Mutating a minibinder against TusB

The target was protein TusB from a BD1-7 clade bacterium: MSQLHILGTLSPNAIDDMLPMINADDTLLLIDDAAYTAITGSSSQQRLDNIPCHVIALEEACVTRGITSPSFTTISMPEFVALSLDARHVLNWF

The starting design was a minibinder of 63 residues: SKRKVRIIVRENKLSEEKKEELNKELLKIIEELKKAGVEPKTIRSILFALLAETESEVIDIVN

The site had two parts. The binder's first strand paired with the target strand running from H89 to W93. Beside it, two binder helices covered the target helix that carries M77, F80, V81 and L85, and reached target I6 and I31. Every structure and binding effect here came from computation, and none was measured. Each candidate was compared with the reference, the best design up to that point.

1. We began with R10->Y. Binder R10, in the first strand, hydrogen-bonded to target S84 and met target V90 through both backbone pairing and packing. The variant was predicted to bind less tightly than the reference. Tyrosine kept the V90 contacts but lost the bond to S84, which probably accounted for the cost.

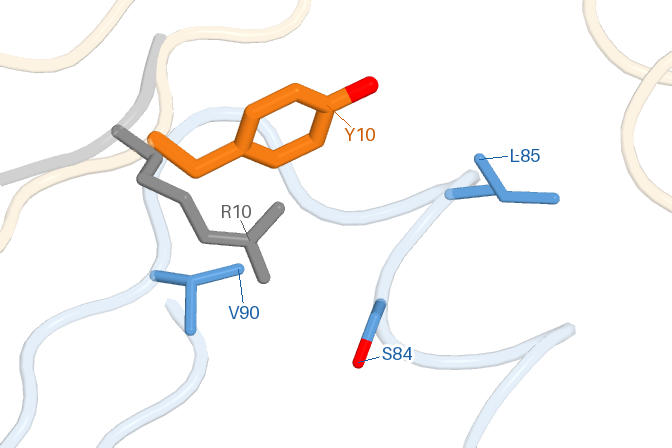
R10->Y beside target S84, L85 and V90, with the old side chain gray, the new one orange and target residues blue. Each close-up shows one of several predicted models, with close polar atoms joined by dashes; only those that persist from model to model count as bonds in the text.

2. Next came N23->W, in the first helix, where the asparagine rested against target L85. Taken alone, this mutation was expected to weaken binding greatly. The binder could no longer be placed reliably, so there were no new contacts to read, though tryptophan may have been too bulky here.

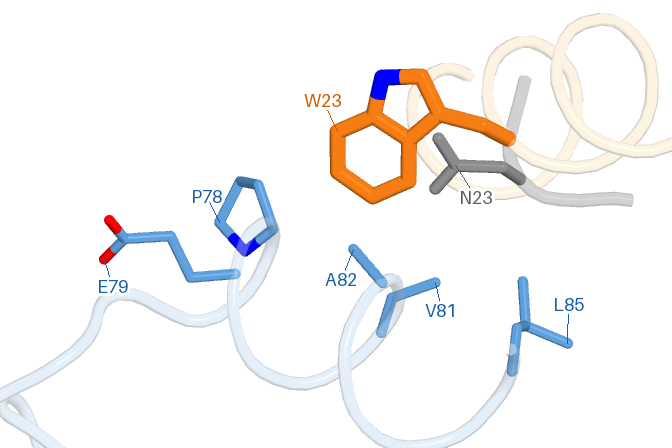
N23->W laid onto the earlier pose, with target P78, V81, A82 and L85.

3. V9->A shortened a strand residue that lay against target H89 and L91. In the prediction, it neither helped nor hurt binding. Alanine only grazed target V90 and L91, while binder N12 picked up packing against target R88. The valine's contacts seemed dispensable, and the reference stayed as it was.

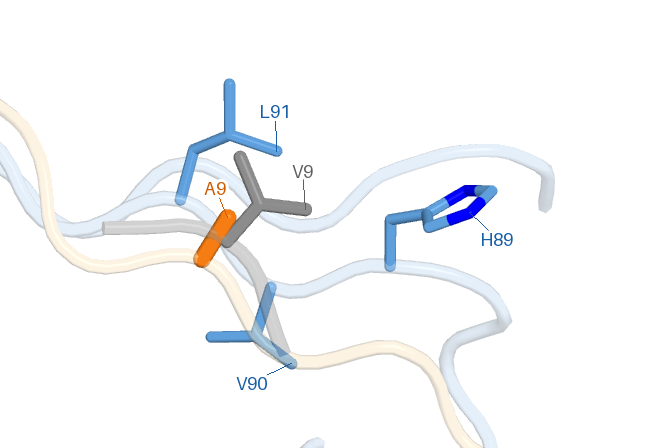
V9->A with target H89, V90 and L91.

4. K19->Y replaced a first-helix lysine that leaned on target L85. This candidate was predicted to bind far less tightly than the reference. No dependable arrangement of the complex emerged, leaving it unclear whether the missing charge or the rigid ring mattered.

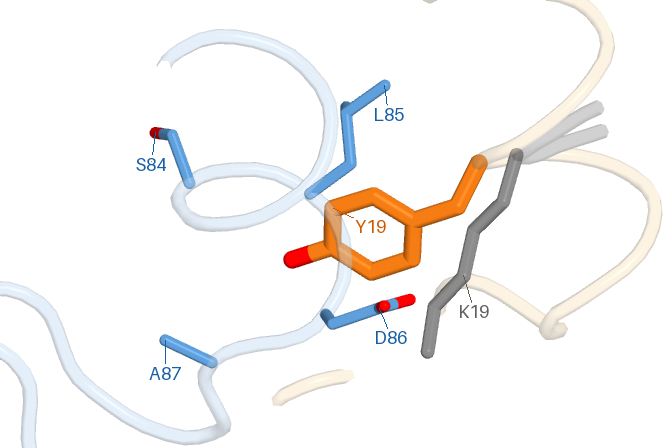
K19->Y superimposed on the earlier pose, near target S84, L85, D86 and A87.

5. K19->R, L47->E and E55->Q came together. Binder K19 touched target L85, second-helix L47 touched target M77, F80 and V81, and loop residue E55 had no steady partner. The combination was expected to bind much more weakly, and its position on the target was uncertain. A carboxylate in L47's hydrophobic surroundings was a plausible cause, but that mutation was never tested alone.

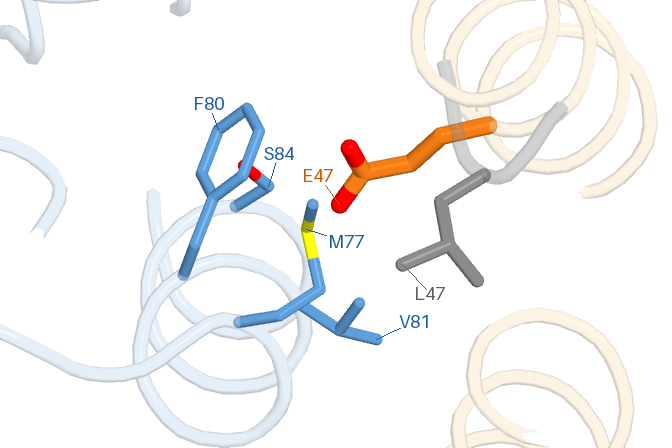
L47->E with target M77, F80, V81 and S84.

6. E16->K and A36->E in the first helix, with E39->D in a loop, changed residues that had no lasting contact with the target. Computed binding was about the same, and the mutations were dropped. The new side chains found no partners either, which probably explained the indifference, although binder V9 lost its packing against target L91.

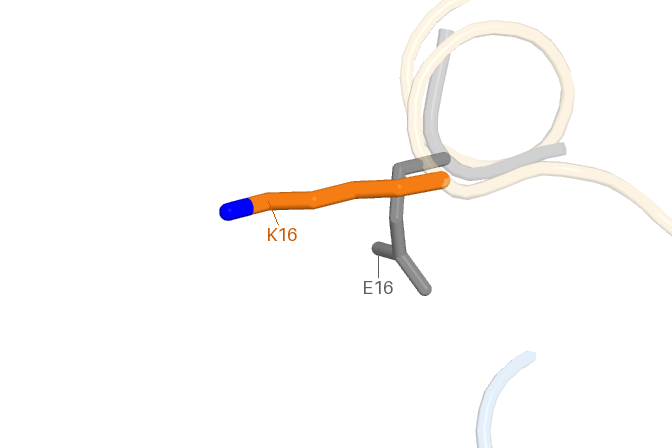
E16->K, with no target residue near enough to be drawn.

7. R3->P, E11->Y and K19->E each changed a charged residue. Binder R3 touched target N13 and formed a salt bridge with D17; binder E11 bridged to target R88 and touched H89; binder K19 lay on target L85. The variant was predicted to bind far less tightly, with no trustworthy placement. Removing salt bridges and reversing a charge could each have contributed, but their effects could not be separated.

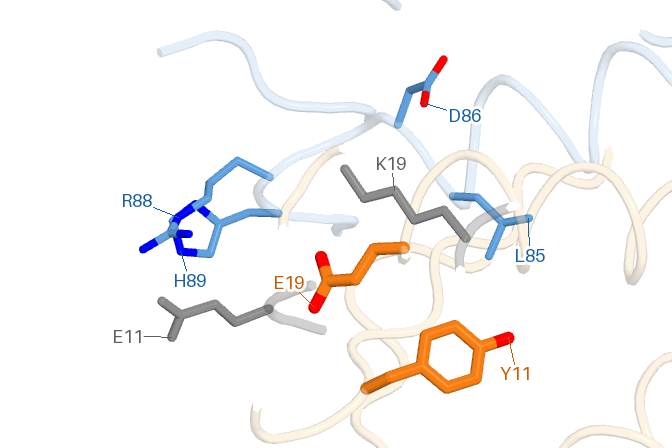
E11->Y and K19->E laid onto the earlier pose, with target L85, D86, R88 and H89.

8. R10->V returned to the arginine that contacted target S84 and V90. On its own, the mutation was expected to weaken binding. Valine kept only the backbone bond to V90. Contacts also shifted elsewhere, with binder F48 leaving target I31 and F80. As with tyrosine, the S84 bond disappeared, suggesting that strand pairing was only part of the arginine's contribution.

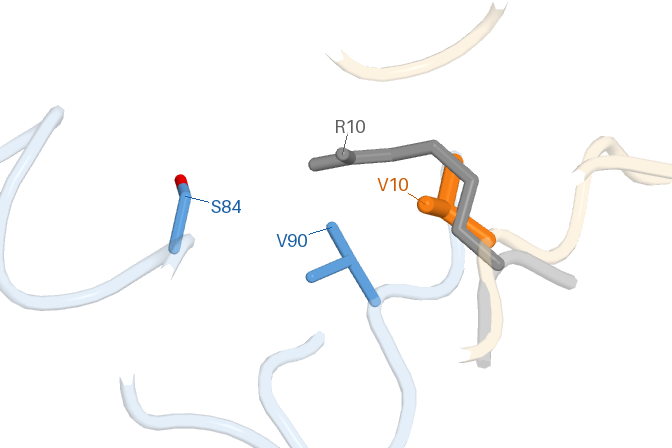
R10->V with target S84 and V90.

9. E55->D shortened an acidic loop residue that made no steady contact with the target. It neither helped nor hurt predicted binding and was not kept. Aspartate also stayed out of contact and preserved the charge, so presumably little changed for the target.

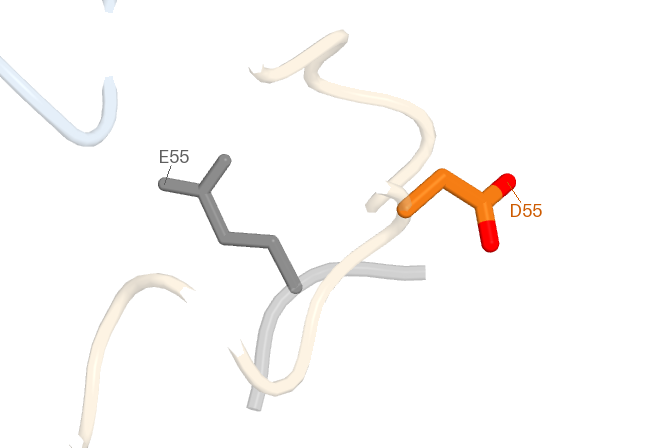
E55->D, with the old binder laid onto the new pose and no target residue close enough to draw.

10. F48->M changed a second-helix residue nestled among target I6, I31, F80 and F94. This variant was predicted to bind more tightly and became the reference. Methionine retained I6, I31 and F80, while target F94 now met binder I8 instead. A flexible hydrophobic chain may have fitted this recess more comfortably than a rigid ring.

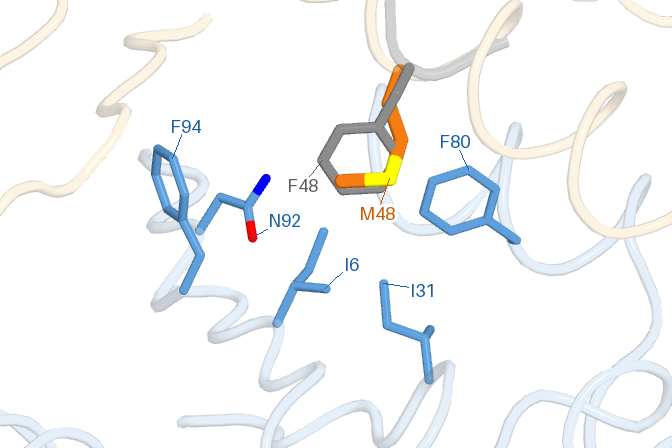
F48->M among target I6, I31, F80, N92 and F94.

11. With M48 in place, I7->Y changed a strand residue that lay against target W93. The candidate was expected to bind about as tightly as the reference and was not carried forward. Tyrosine reached target M21 and L91 as well as W93, but contacts were traded elsewhere, including the loss of binder N12's hydrogen bond to the target S84 backbone. Gains and losses may have cancelled.

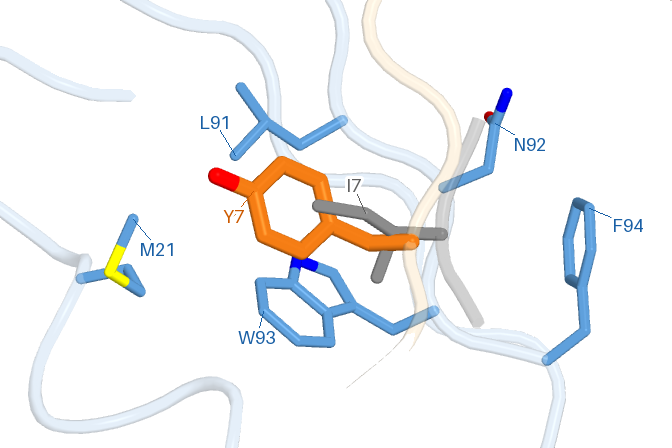
I7->Y with target M21, L91, N92, W93 and F94.

12. K19->Y, L26->F and L47->A all faced the target helix, where binder K19 touched L85, binder L26 touched V81, and binder L47 touched M77, F80 and V81. Together they hurt predicted binding badly. Tyrosine reached target A82, L85 and D86, and phenylalanine kept V81, but alanine only brushed F80 and V81. Strand pairing also shifted, with target N92 bonding to binder R6 instead of I8. Lost hydrophobic packing may have mattered, though K19->Y had already fared poorly alone.

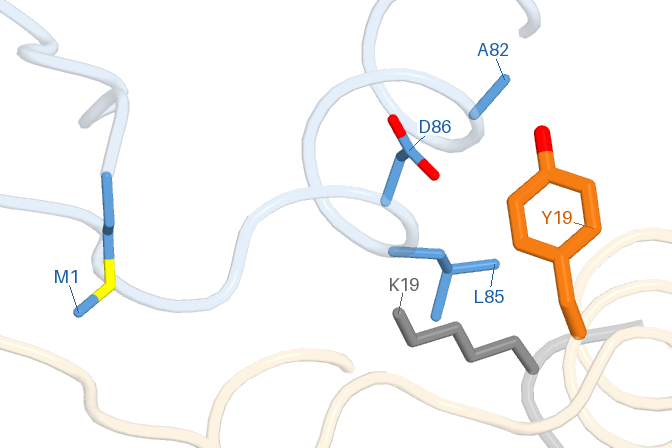
K19->Y with target M1, A82, L85 and D86.

13. I7->V, N23->Y and I30->L came next. Binder I7 touched target W93, while in the first helix N23 touched target L85 and I30 touched target M77 and P78. The variant was predicted to bind more tightly, and all three mutations joined M48 in the reference. Valine met target L91 and W93, leucine kept M77 and P78, and tyrosine spread across V81, A82 and L85. That broader cover of the target helix was an attractive explanation, but no candidate isolated it.

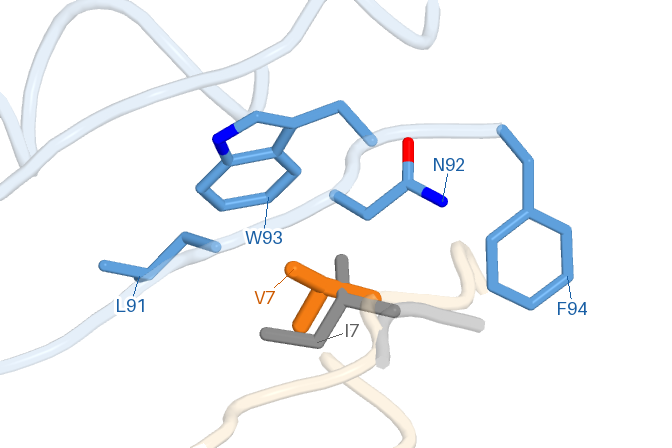
I7->V with target L91, N92, W93 and F94.

14. M48->V changed the methionine that sat against target I6, I31 and F80. Taken alone, it was expected to make binding far weaker than in the reference. Valine touched target F80 and F94 but no longer reached I6 or I31. Both phenylalanine and methionine had reached them, so this recess seemed to need length as well as hydrophobicity.

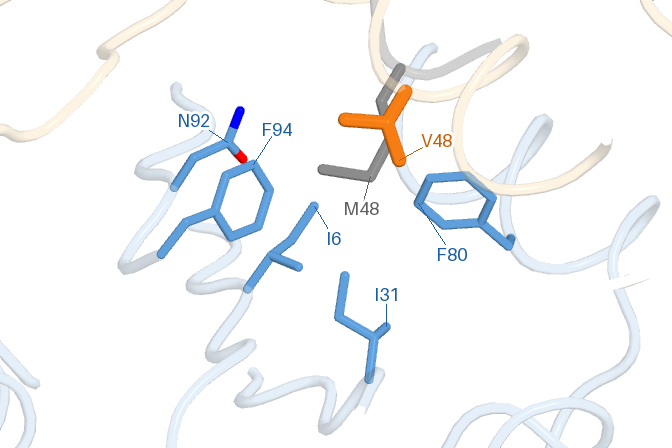
M48->V among target I6, I31, F80, N92 and F94.

15. L14->M, L22->N and I61->V were combined. Binder loop residue L14 grazed target L85, first-helix L22 rested on it, and second-strand I61 touched target W93. Predicted binding was essentially unchanged, so the reference stood. Methionine and asparagine made much the same contacts with L85, while valine lost steady contact with W93. Unless opposing effects cancelled, these positions tolerated some change.

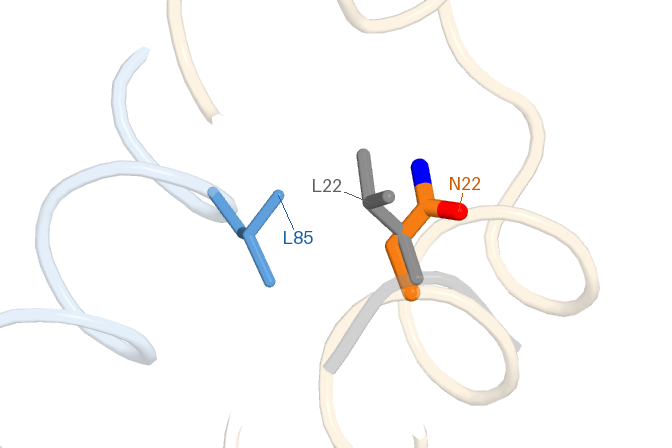
L22->N beside target L85.

16. V9->I enlarged a strand residue that, in this reference, touched target L91. The variant was predicted to bind about as tightly and was set aside. Isoleucine added contact with target H89, but extra packing here apparently bought little.

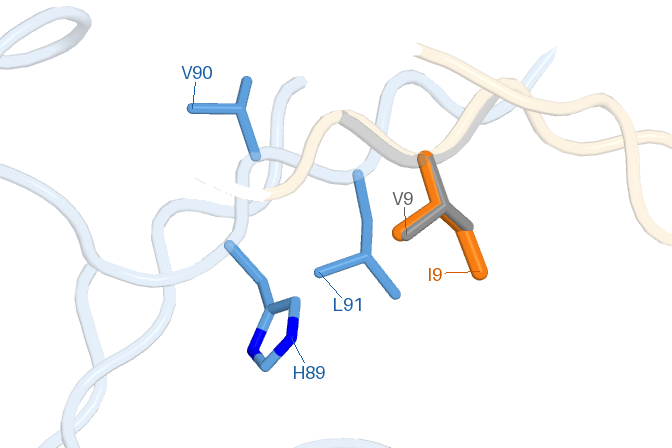
V9->I with target H89, V90 and L91.

17. V9->A was then tried on the current reference, trimming that same valine against target L91. Once again, binding was expected to stay about level, and valine was retained. Alanine made only glancing contact with target V90 and L91. Among these small hydrophobic residues, size seemed to matter little.

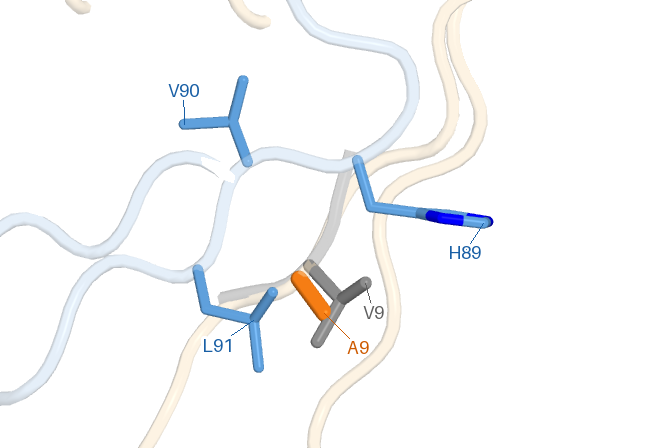
V9->A beside target H89, V90 and L91.

18. R10->S, Y23->W and I61->V came together. Binder R10 bonded to target S84 and V90, binder Y23 covered target V81, A82 and L85, and binder I61 touched target W93. The combination sharply reduced predicted binding and gave no reliable picture of the complex. The cause could not be assigned, although replacing R10 and putting tryptophan at position 23 had each been unfavorable before.

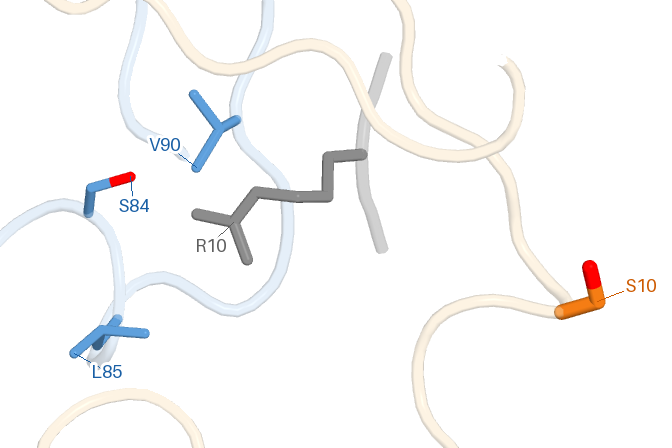
R10->S laid onto the earlier pose, with target S84, L85 and V90.

The best design overall was candidate 13, carrying I7->V, N23->Y, I30->L and F48->M: SKRKVRVIVRENKLSEEKKEELYKELLKILEELKKAGVEPKTIRSILMALLAETESEVIDIVN

It was predicted to bind far more tightly than the starting design, and its interface was modelled with confidence.

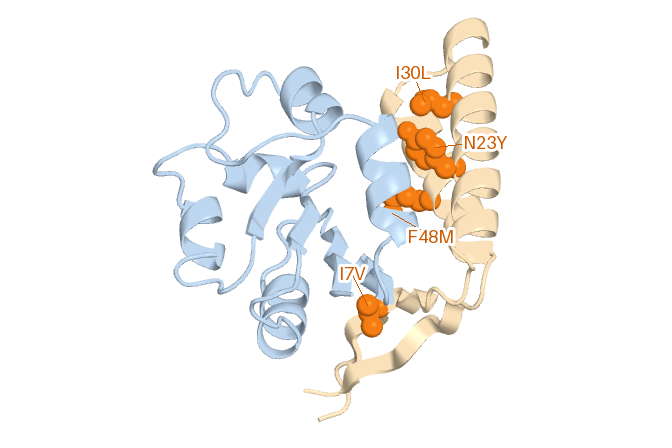
The final complex, with the target pale blue, the binder pale orange and side chains that differ from the start as orange spheres.

So what did this target want from a binder? The predictions favored a strand paired along its edge, with binder R6, I8, R10 and N12 making backbone hydrogen bonds to target F94, N92, V90 and R88, respectively. At binder position 10 they favored arginine, which could also bond to target S84. Positions 7 and 9 accepted several hydrophobic or aromatic replacements, with no evident reward for extra bulk. Salt bridges from binder R3 to target D17 and from binder R44 to target D32 remained in the best design, though neither was tested alone.

On the binder's helices, the predictions favored a long, flexible hydrophobic side chain at position 48, with methionine ahead of phenylalanine against target I6, I31 and F80. They favored tyrosine at 23, at least in company with V7 and L30. Binder leucines 26, 27, 30, 47 and 51 covered the target helix, and lysine at 19 lay against target L85. Every candidate that replaced that lysine did much worse, although only tyrosine was tried alone.

The changes to avoid, according to the predictions, were replacing R10 and placing tyrosine at 19, tryptophan at 23 or valine at 48. Charging or shortening L47 also looked unfavorable, but that evidence came only from combined mutations.